# Designing a minibinder against an acylphosphatase

The target was an acylphosphatase from Methanosarcinales, and the binder was a three-helix protein of 67 residues. All structures and binding outcomes here were computed, and none was measured.

Target: MDGRYYNVTVTGDVQDIGFRNFIESTANLYHVRGYVFNDPDGSVRMLCGGSVESVNELFHAIQTRAPPGISIGQFVKDEIITDIDLNIPSEFLKLGTDEIADIGRKLEGC

Starting design: LRILSAEEIFRFMGIDMSSPRRVRSYREKFEEALRNRPNASPETRRQVEENIRALEEAEARARAAQQ

Predicted complex (target, then binder):
């Protein structure tokens, strides 16, 4: 319910290895709303909304439980301070093309 | 309603709204997300489709401003 909004940038070896799918699943588990997407500069970015507790649990999980192969260089989070309700969905959504690994996990019920 | 709100979301996402190529790239990301989630809720589909329409309009505005 009302919560805080964050803009997050994650650098490192983070693209095209299932990281967005992990973030999407984990965010929905913790009831964080928003989007995750690959940026052309090689980073993974998120726009997140949720209670401070839920968002902090997501951020902790990303930094401590990322799948093998993911190497986080920096995890930069900036709180968005706004009086405007951001029109983001009530669930968390991965943007962009599914990777082959993401598609396999989806079909197997992951 | 949501065009003004959507553009603020795009700015918070870090989309360079002055670049038609960047705007188009993000519109495509939203379109691909819907194709990958055929079971997305009706609310999620409507909001993503609103974002797609807003990015189409923003691309046209950015292209016109560069002409």
């Amino acid at each position: 319910m009302d919560g805080r909004y964050y803009n997050v940038t994650v650098t490192g070896d983070v693209q095209d290895i299932g990281f967005r799918n992990f973030i999407e699943s984990t965010a929905n588990l913790y009831h964080v709303r928003g989007y995750v997407f690959n940026d052309p500069d090689g980073s993974v970015r998120m726009l997140c909304g949720g209670s401070v507790e839920s968002v902090n649990e997501l951020f902790h999980a990303i930094q401590t439980r990322a799948p093998p192969g993911i190497s986080i260089g920096q995890f930069v989070k900036d709180e968005i301070i706004t009086d405007i309700d951001l029109n983001i969905p009530s669930e968390f959504l991965k943007l962009g093309t599914d990777e082959i690994a993401d598609i396999g996990r989806k079909l197997e019920g992951c | 309603l949501r065009i003004l709100s959507a553009e603020e979301i795009f700015r918070f996402m870090g989309i360079d709204m002055s670049s038609p190529r960047r705007v188009r790239s993000y519109r495509e990301k939203f379109e691909e997300a819907l194709r990958n989630r055929p079971n997305a809720s009706p609310e999620t589909r409507r909001q993503v489709e609103e974002n797609i329409r807003a990015l189409e309009e923003a691309e046209a505005r950015a292209r016109a401003a560069q002409q």

In helix 1, binder Ile9, Phe12 and Met13 lay against target Phe37, Leu47, Ile80 and Leu86. Helix 2 ran along target Tyr35, Phe37 and Leu95 to Thr97, while helix 3 met the target loop from Asn87 to Glu91. Each design was built on and compared with the reference, the best design up to that point.

## Ile9Lys + Met13Leu + Glu43Gln

These replacements gave a predicted loss. Binder Lys9 gave up isoleucine's contacts with target Asn87 and Ile88, and Leu13 left target Phe37, so thinner hydrophobic packing may have been responsible. Binder Gln43 still hydrogen-bonded to target Ser90.

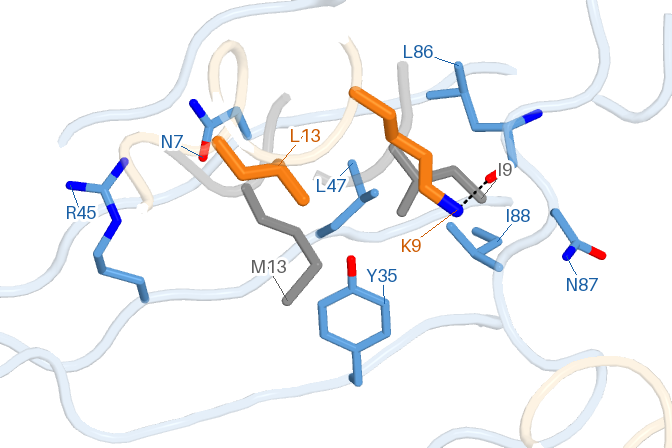
Met13Leu and Ile9Lys near target Tyr35, Leu47 and Leu86, with old side chains gray, new ones orange and target residues blue. The close-ups each come from a single predicted structure, whose polar contacts are dashed; some don't hold up in repeat predictions, and the text doesn't count them.

## Ser19Asn + Arg22Lys + Leu55Phe

This design was predicted to bind more weakly. None of these positions touched the target consistently before or after, so their contacts did not explain the result.

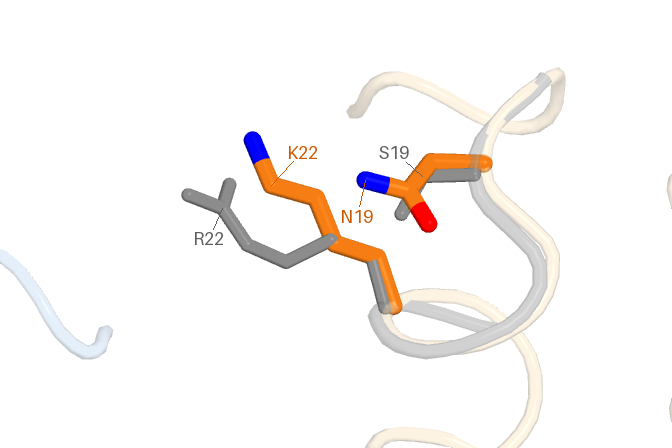
Arg22Lys and Ser19Asn, with no target residue close enough to draw.

## Thr44Ile + Gln47Asn

Predicted binding was about the same, and the reference stood. In helix 3, Ile44 kept threonine's packing but could not hydrogen-bond to target Glu91. Binder Asn47 added a bond to target Tyr35, and the binder shifted position.

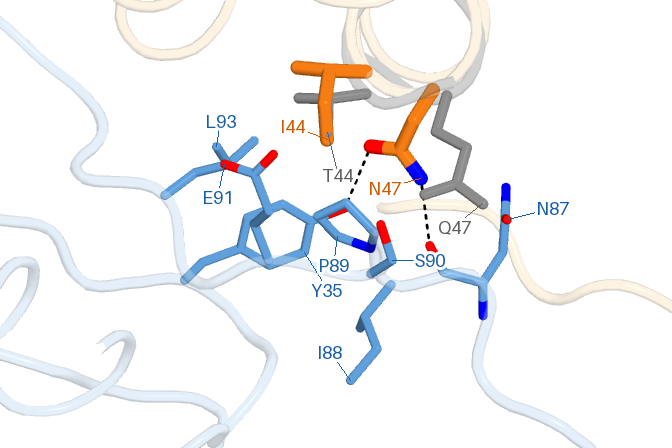
Thr44Ile and Gln47Asn with target Tyr35, Asn87, Pro89 and Glu91.

## Glu32Asn + Ala33Asn

The pair left predicted binding essentially level and was not kept. In helix 2, position 32 lost its hydrogen bond to target Thr97 while Asn33 gained one to the target Lys94 backbone, possibly an even exchange.

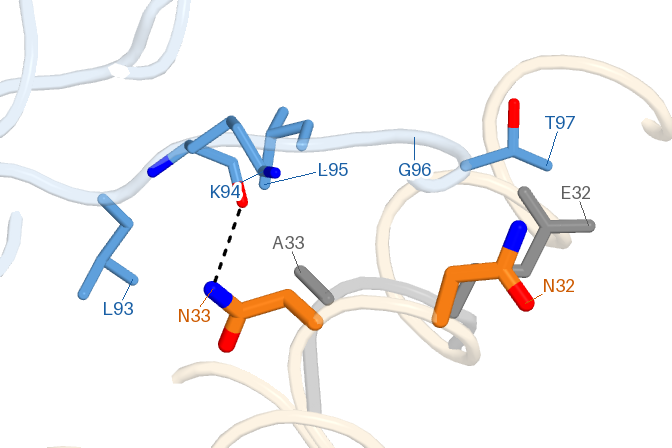
Ala33Asn and Glu32Asn beside target Leu93 to Thr97.

## Ile9Leu + Lys29Gln + Gln47Leu

This combination brought a predicted gain and became the reference. Binder Leu47 traded a hydrogen bond to target Asn87 for contact with Ile88 alongside Pro89, nonpolar neighbors that suit leucine. Binder Gln29 preserved lysine's bonds to the target Asn38 and Gly96 backbone, while Leu9 only grazed the target. No replacement could be credited alone.

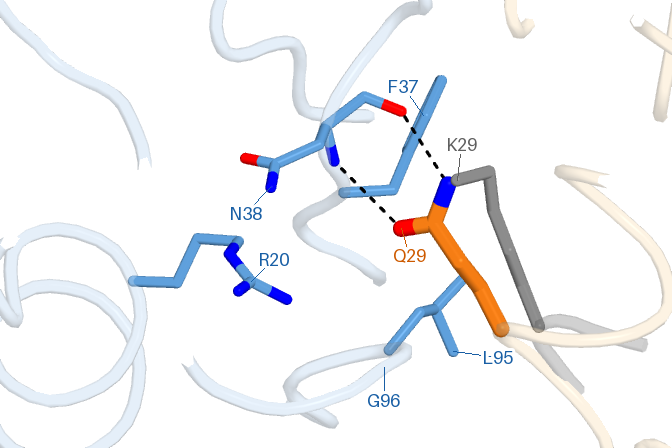
Lys29Gln among target Asn38, Leu95 and Gly96.

## Phe12Tyr + Tyr26Arg + Glu43Tyr

A large predicted loss followed. Binder Tyr12 lost contact with target Leu86 and a backbone bond to Asn7, perhaps because its hydroxyl suited this nonpolar site poorly. Binder Arg26 formed a salt bridge with target Asp39 but left Pro40, and Tyr43 lay against target Pro89 and Ser90.

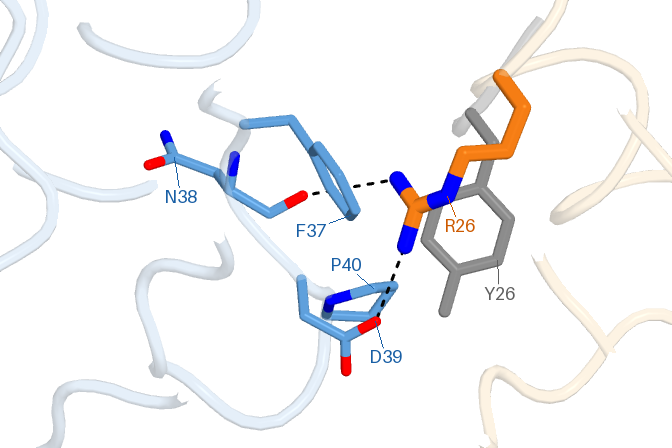
Tyr26Arg beside target Phe37, Asp39 and Pro40.

## Ala6Ser + Arg22Tyr + Asn36Glu

Predicted to bind more tightly, this design became the reference. Binder Ser6 added a hydrogen bond to target Asn87, and Glu36 a salt bridge with target Lys94. In helix 2, Tyr22 gave up arginine's salt bridge with target Asp39 but stayed against Pro40, a natural partner for an aromatic ring.

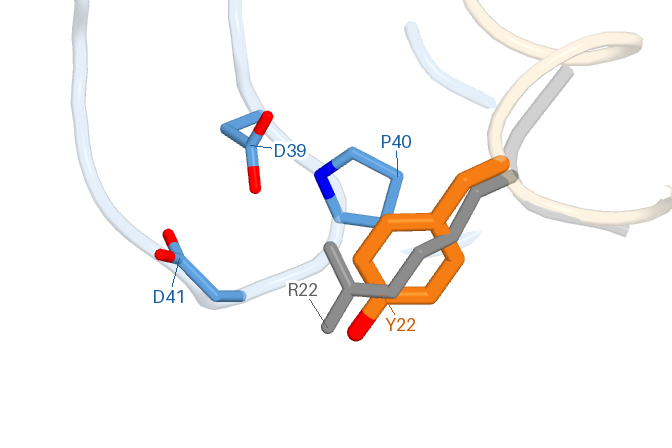
Arg22Tyr near target Asp39, Pro40 and Asp41.

## Ser25Ala + Leu47Gln

The result was a predicted loss. Binder position 25 was marginal to the interface in both forms. Restoring binder Gln47 removed contact with target Ile88, the likelier cause, despite a new backbone bond to Asn87.

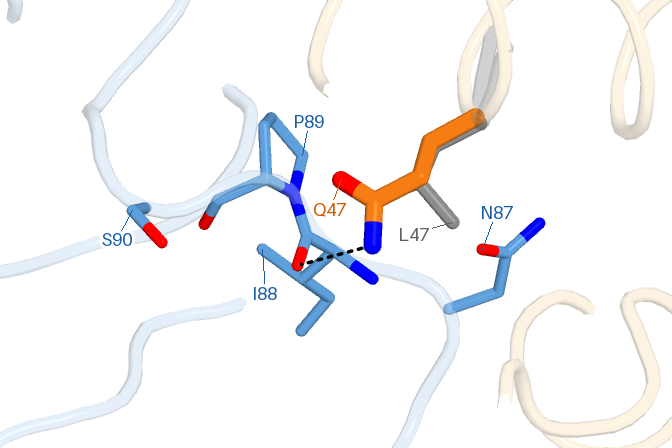
Leu47Gln beside target Asn87, Ile88 and Pro89.

## Met13Leu + Gln29Phe + Val48Ala

This design was predicted to bind far more weakly. Binder Phe29 reached target Phe37, but its ring could not replace glutamine's hydrogen bond to the Asn38 backbone. Binder Leu13 bonded through its backbone to target Arg45 instead of Asn7, and Ala48 lost valine's faint contacts.

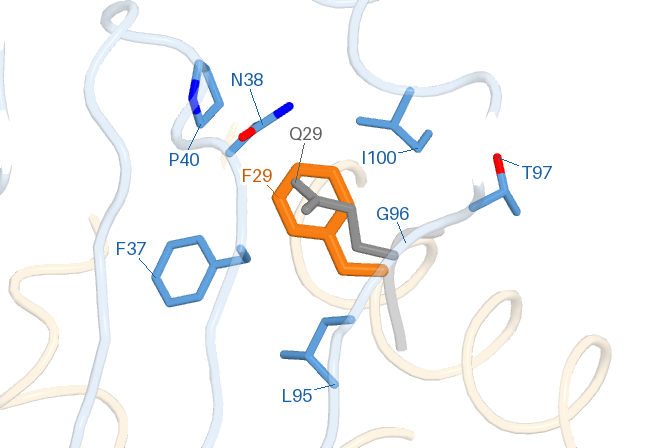
Gln29Phe among target Phe37, Asn38, Leu95 and Gly96.

## Leu47Gln + Val48Ile

These helix 3 replacements produced a predicted loss. Binder Gln47 only brushed target Asn87 to Pro89, and Ile48 scarcely reached target Leu93. The result again suggested that leucine fitted position 47 better than glutamine.

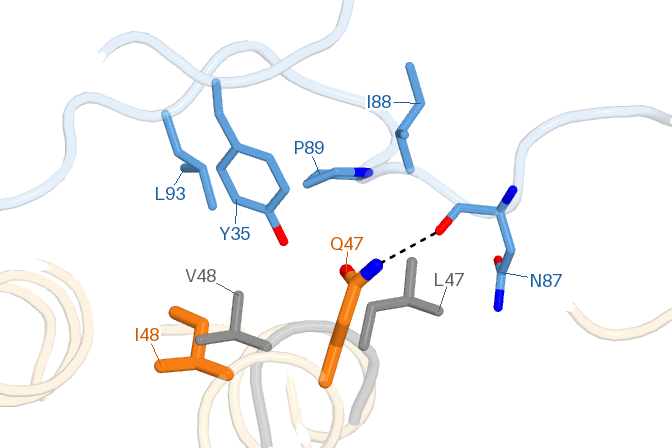
Leu47Gln and Val48Ile with target Ile88, Pro89 and Leu93.

## Phe12Trp + Arg21Gln + Asn51Asp

Binding was predicted to weaken. Binder Trp12 reached the same target residues as phenylalanine, so its extra bulk found no new partner. Binder Asp51, whose side chain cannot donate a hydrogen bond, kept target Tyr35 but lost Asn87. Position 21 stayed off the interface.

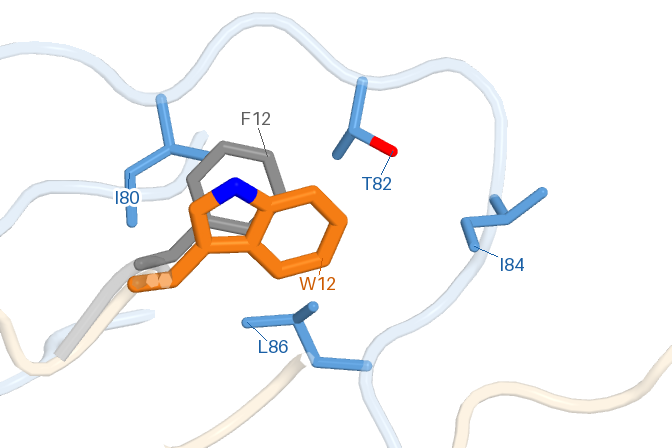
Phe12Trp against target Ile80, Thr82 and Leu86.

## Glu8Leu + Leu9His

The pair gave a predicted loss. Binder Leu8 drew away from target Ile84, while His9 hydrogen-bonded to target Tyr35. Nearby backbone bonds to target Asn7 and Arg45 disappeared, suggesting that helix 1 sat less well.

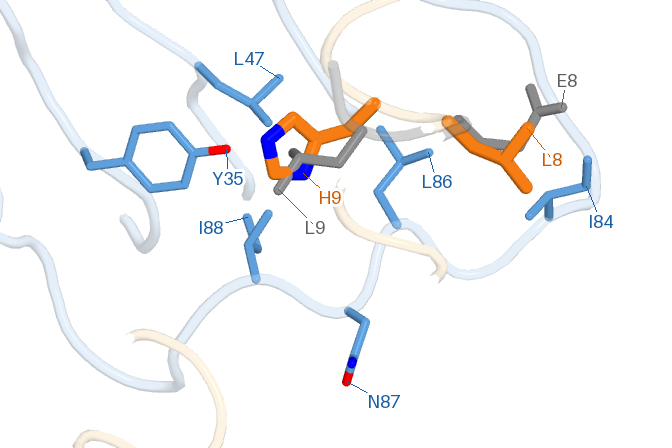
Leu9His and Glu8Leu with target Tyr35, Leu47 and Ile84.

## Phe12Leu + Phe30Ile + Asn51Gln

The predicted loss was large. Binder Leu12 no longer reached target Thr82, although Ile30 still met target Tyr35 and Leu95, and Gln51 still bonded to Tyr35 and Asn87. With most partners unchanged, the smaller side chains at 12 and 30 may simply have covered less surface.

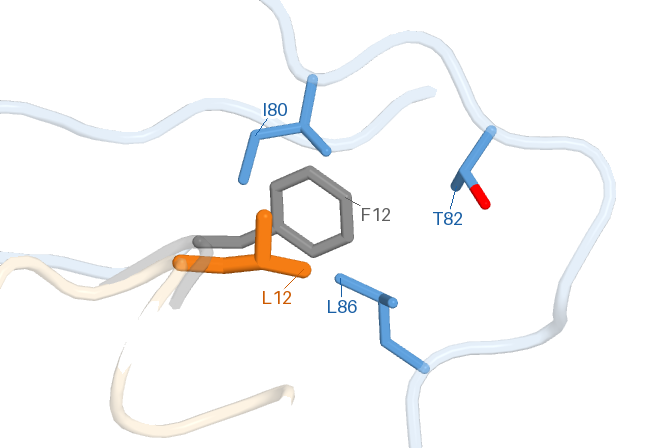
Phe12Leu near target Ile80, Thr82 and Leu86.

## Arg21Tyr + Gln29Glu

Predicted binding hardly changed, and the reference remained. Binder Glu29 lost the bonds to target Asn38 and Gly96 but formed a salt bridge with target Arg105, which may have compensated. Binder Tyr21 made no lasting contact.

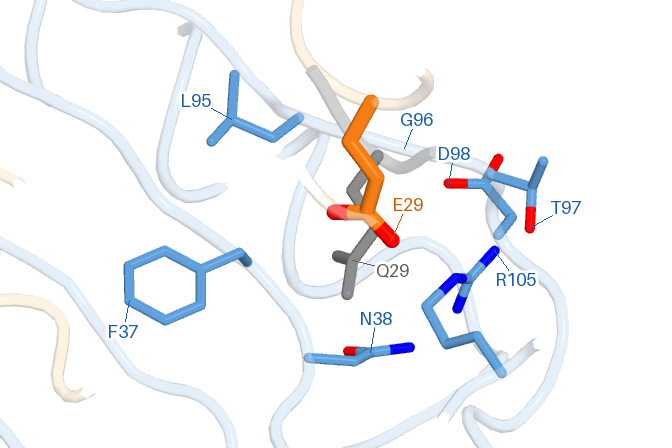
Gln29Glu with target Asn38, Gly96 and Arg105.

## Leu9Ile + Glu43Leu

This design was predicted to bind about as well and was not adopted. Binder Ile9 exchanged target Leu47 for Leu86, another nonpolar partner. Binder Leu43 lost the hydrogen bond to target Ser90, suggesting that this bond was dispensable.

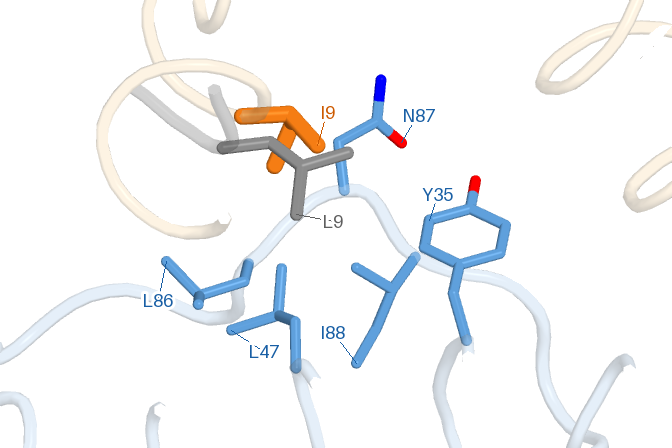
Leu9Ile among target Leu47, Leu86 and Asn87.

## Ile15Met + Glu32Asp

A predicted gain made this design the reference. In the loop after helix 1, Met15 kept isoleucine's contact with target Phe37. The shorter binder Asp32 touched target Thr97 as well as Gly96, and binder Met13 gained target Tyr35. Closer packing was plausible, but neither replacement was tested alone.

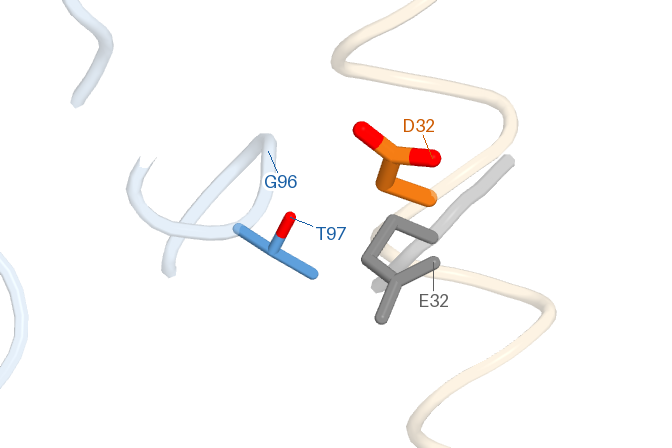
Glu32Asp beside target Gly96 and Thr97.

## Tyr22Arg + Gln29Glu + Leu47Gln

These replacements led to a predicted loss. Binder Arg22 still touched target Pro40, but Gln47 lost target Ile88. Binder Glu29 lost target Asn38 and Leu95, this time with no salt bridge in return.

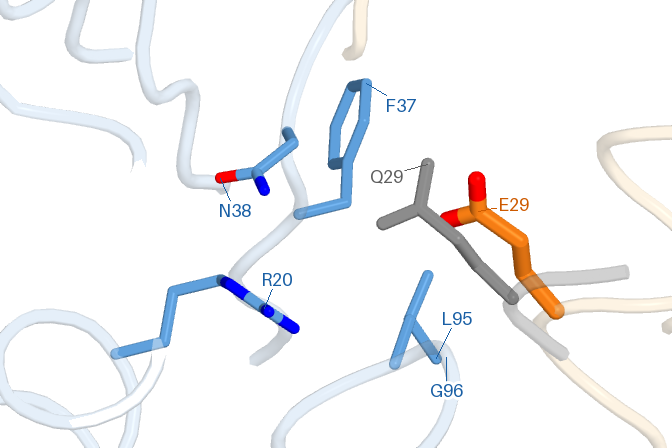
Gln29Glu near target Asn38, Leu95 and Gly96.

## The final design

The best design carried Ala6Ser + Ile9Leu + Ile15Met + Arg22Tyr + Lys29Gln + Glu32Asp + Asn36Glu + Gln47Leu. It was predicted to bind far more tightly than the start, with a confidently modelled interface.

Final design: LRILSSEELFRFMGMDMSSPRYVRSYREQFEDALRERPNASPETRRLVEENIRALEEAEARARAAQQ

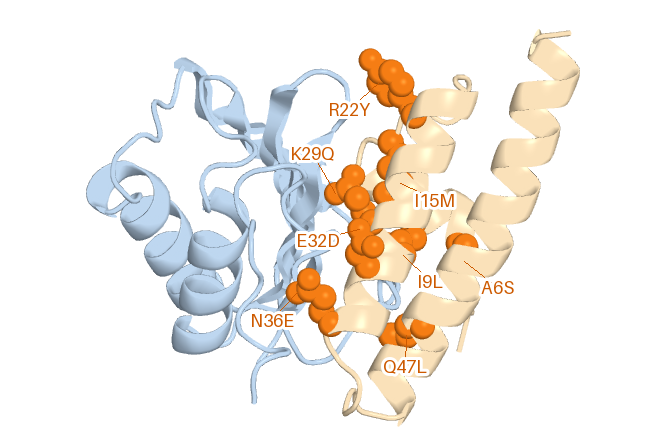
The final complex, with the target pale blue, the binder pale orange and side chains that differ from the start as orange spheres.

## What this target wants from a binder

The predictions favored a hydrophobic core: binder Phe12 against target Ile80 and Leu86, Met13 and Met15 against target Phe37, and Phe30 against target Tyr35 and Leu95. Binder Leu47 suited target Ile88 and Pro89, and either leucine or isoleucine served at position 9.

Around that core, they favored binder Tyr22 and Tyr26 over target Pro40, a hydrogen-bond donor such as Gln29 facing the target Asn38 backbone, and the short Asp32 beside target Gly96 and Thr97. Binder Arg37 paired with target Glu24, though it was never varied, and Asn51 bonded to target Tyr35.

The predictions disfavored designs that replaced binder Phe12, put leucine at 13, placed lysine or histidine at 9 or phenylalanine at 29, or returned position 47 to glutamine. Because replacements always came in groups, these preferences are inferences, best supported where they recurred. New hydrogen bonds or salt bridges often accompanied predicted losses when nonpolar contact was given up.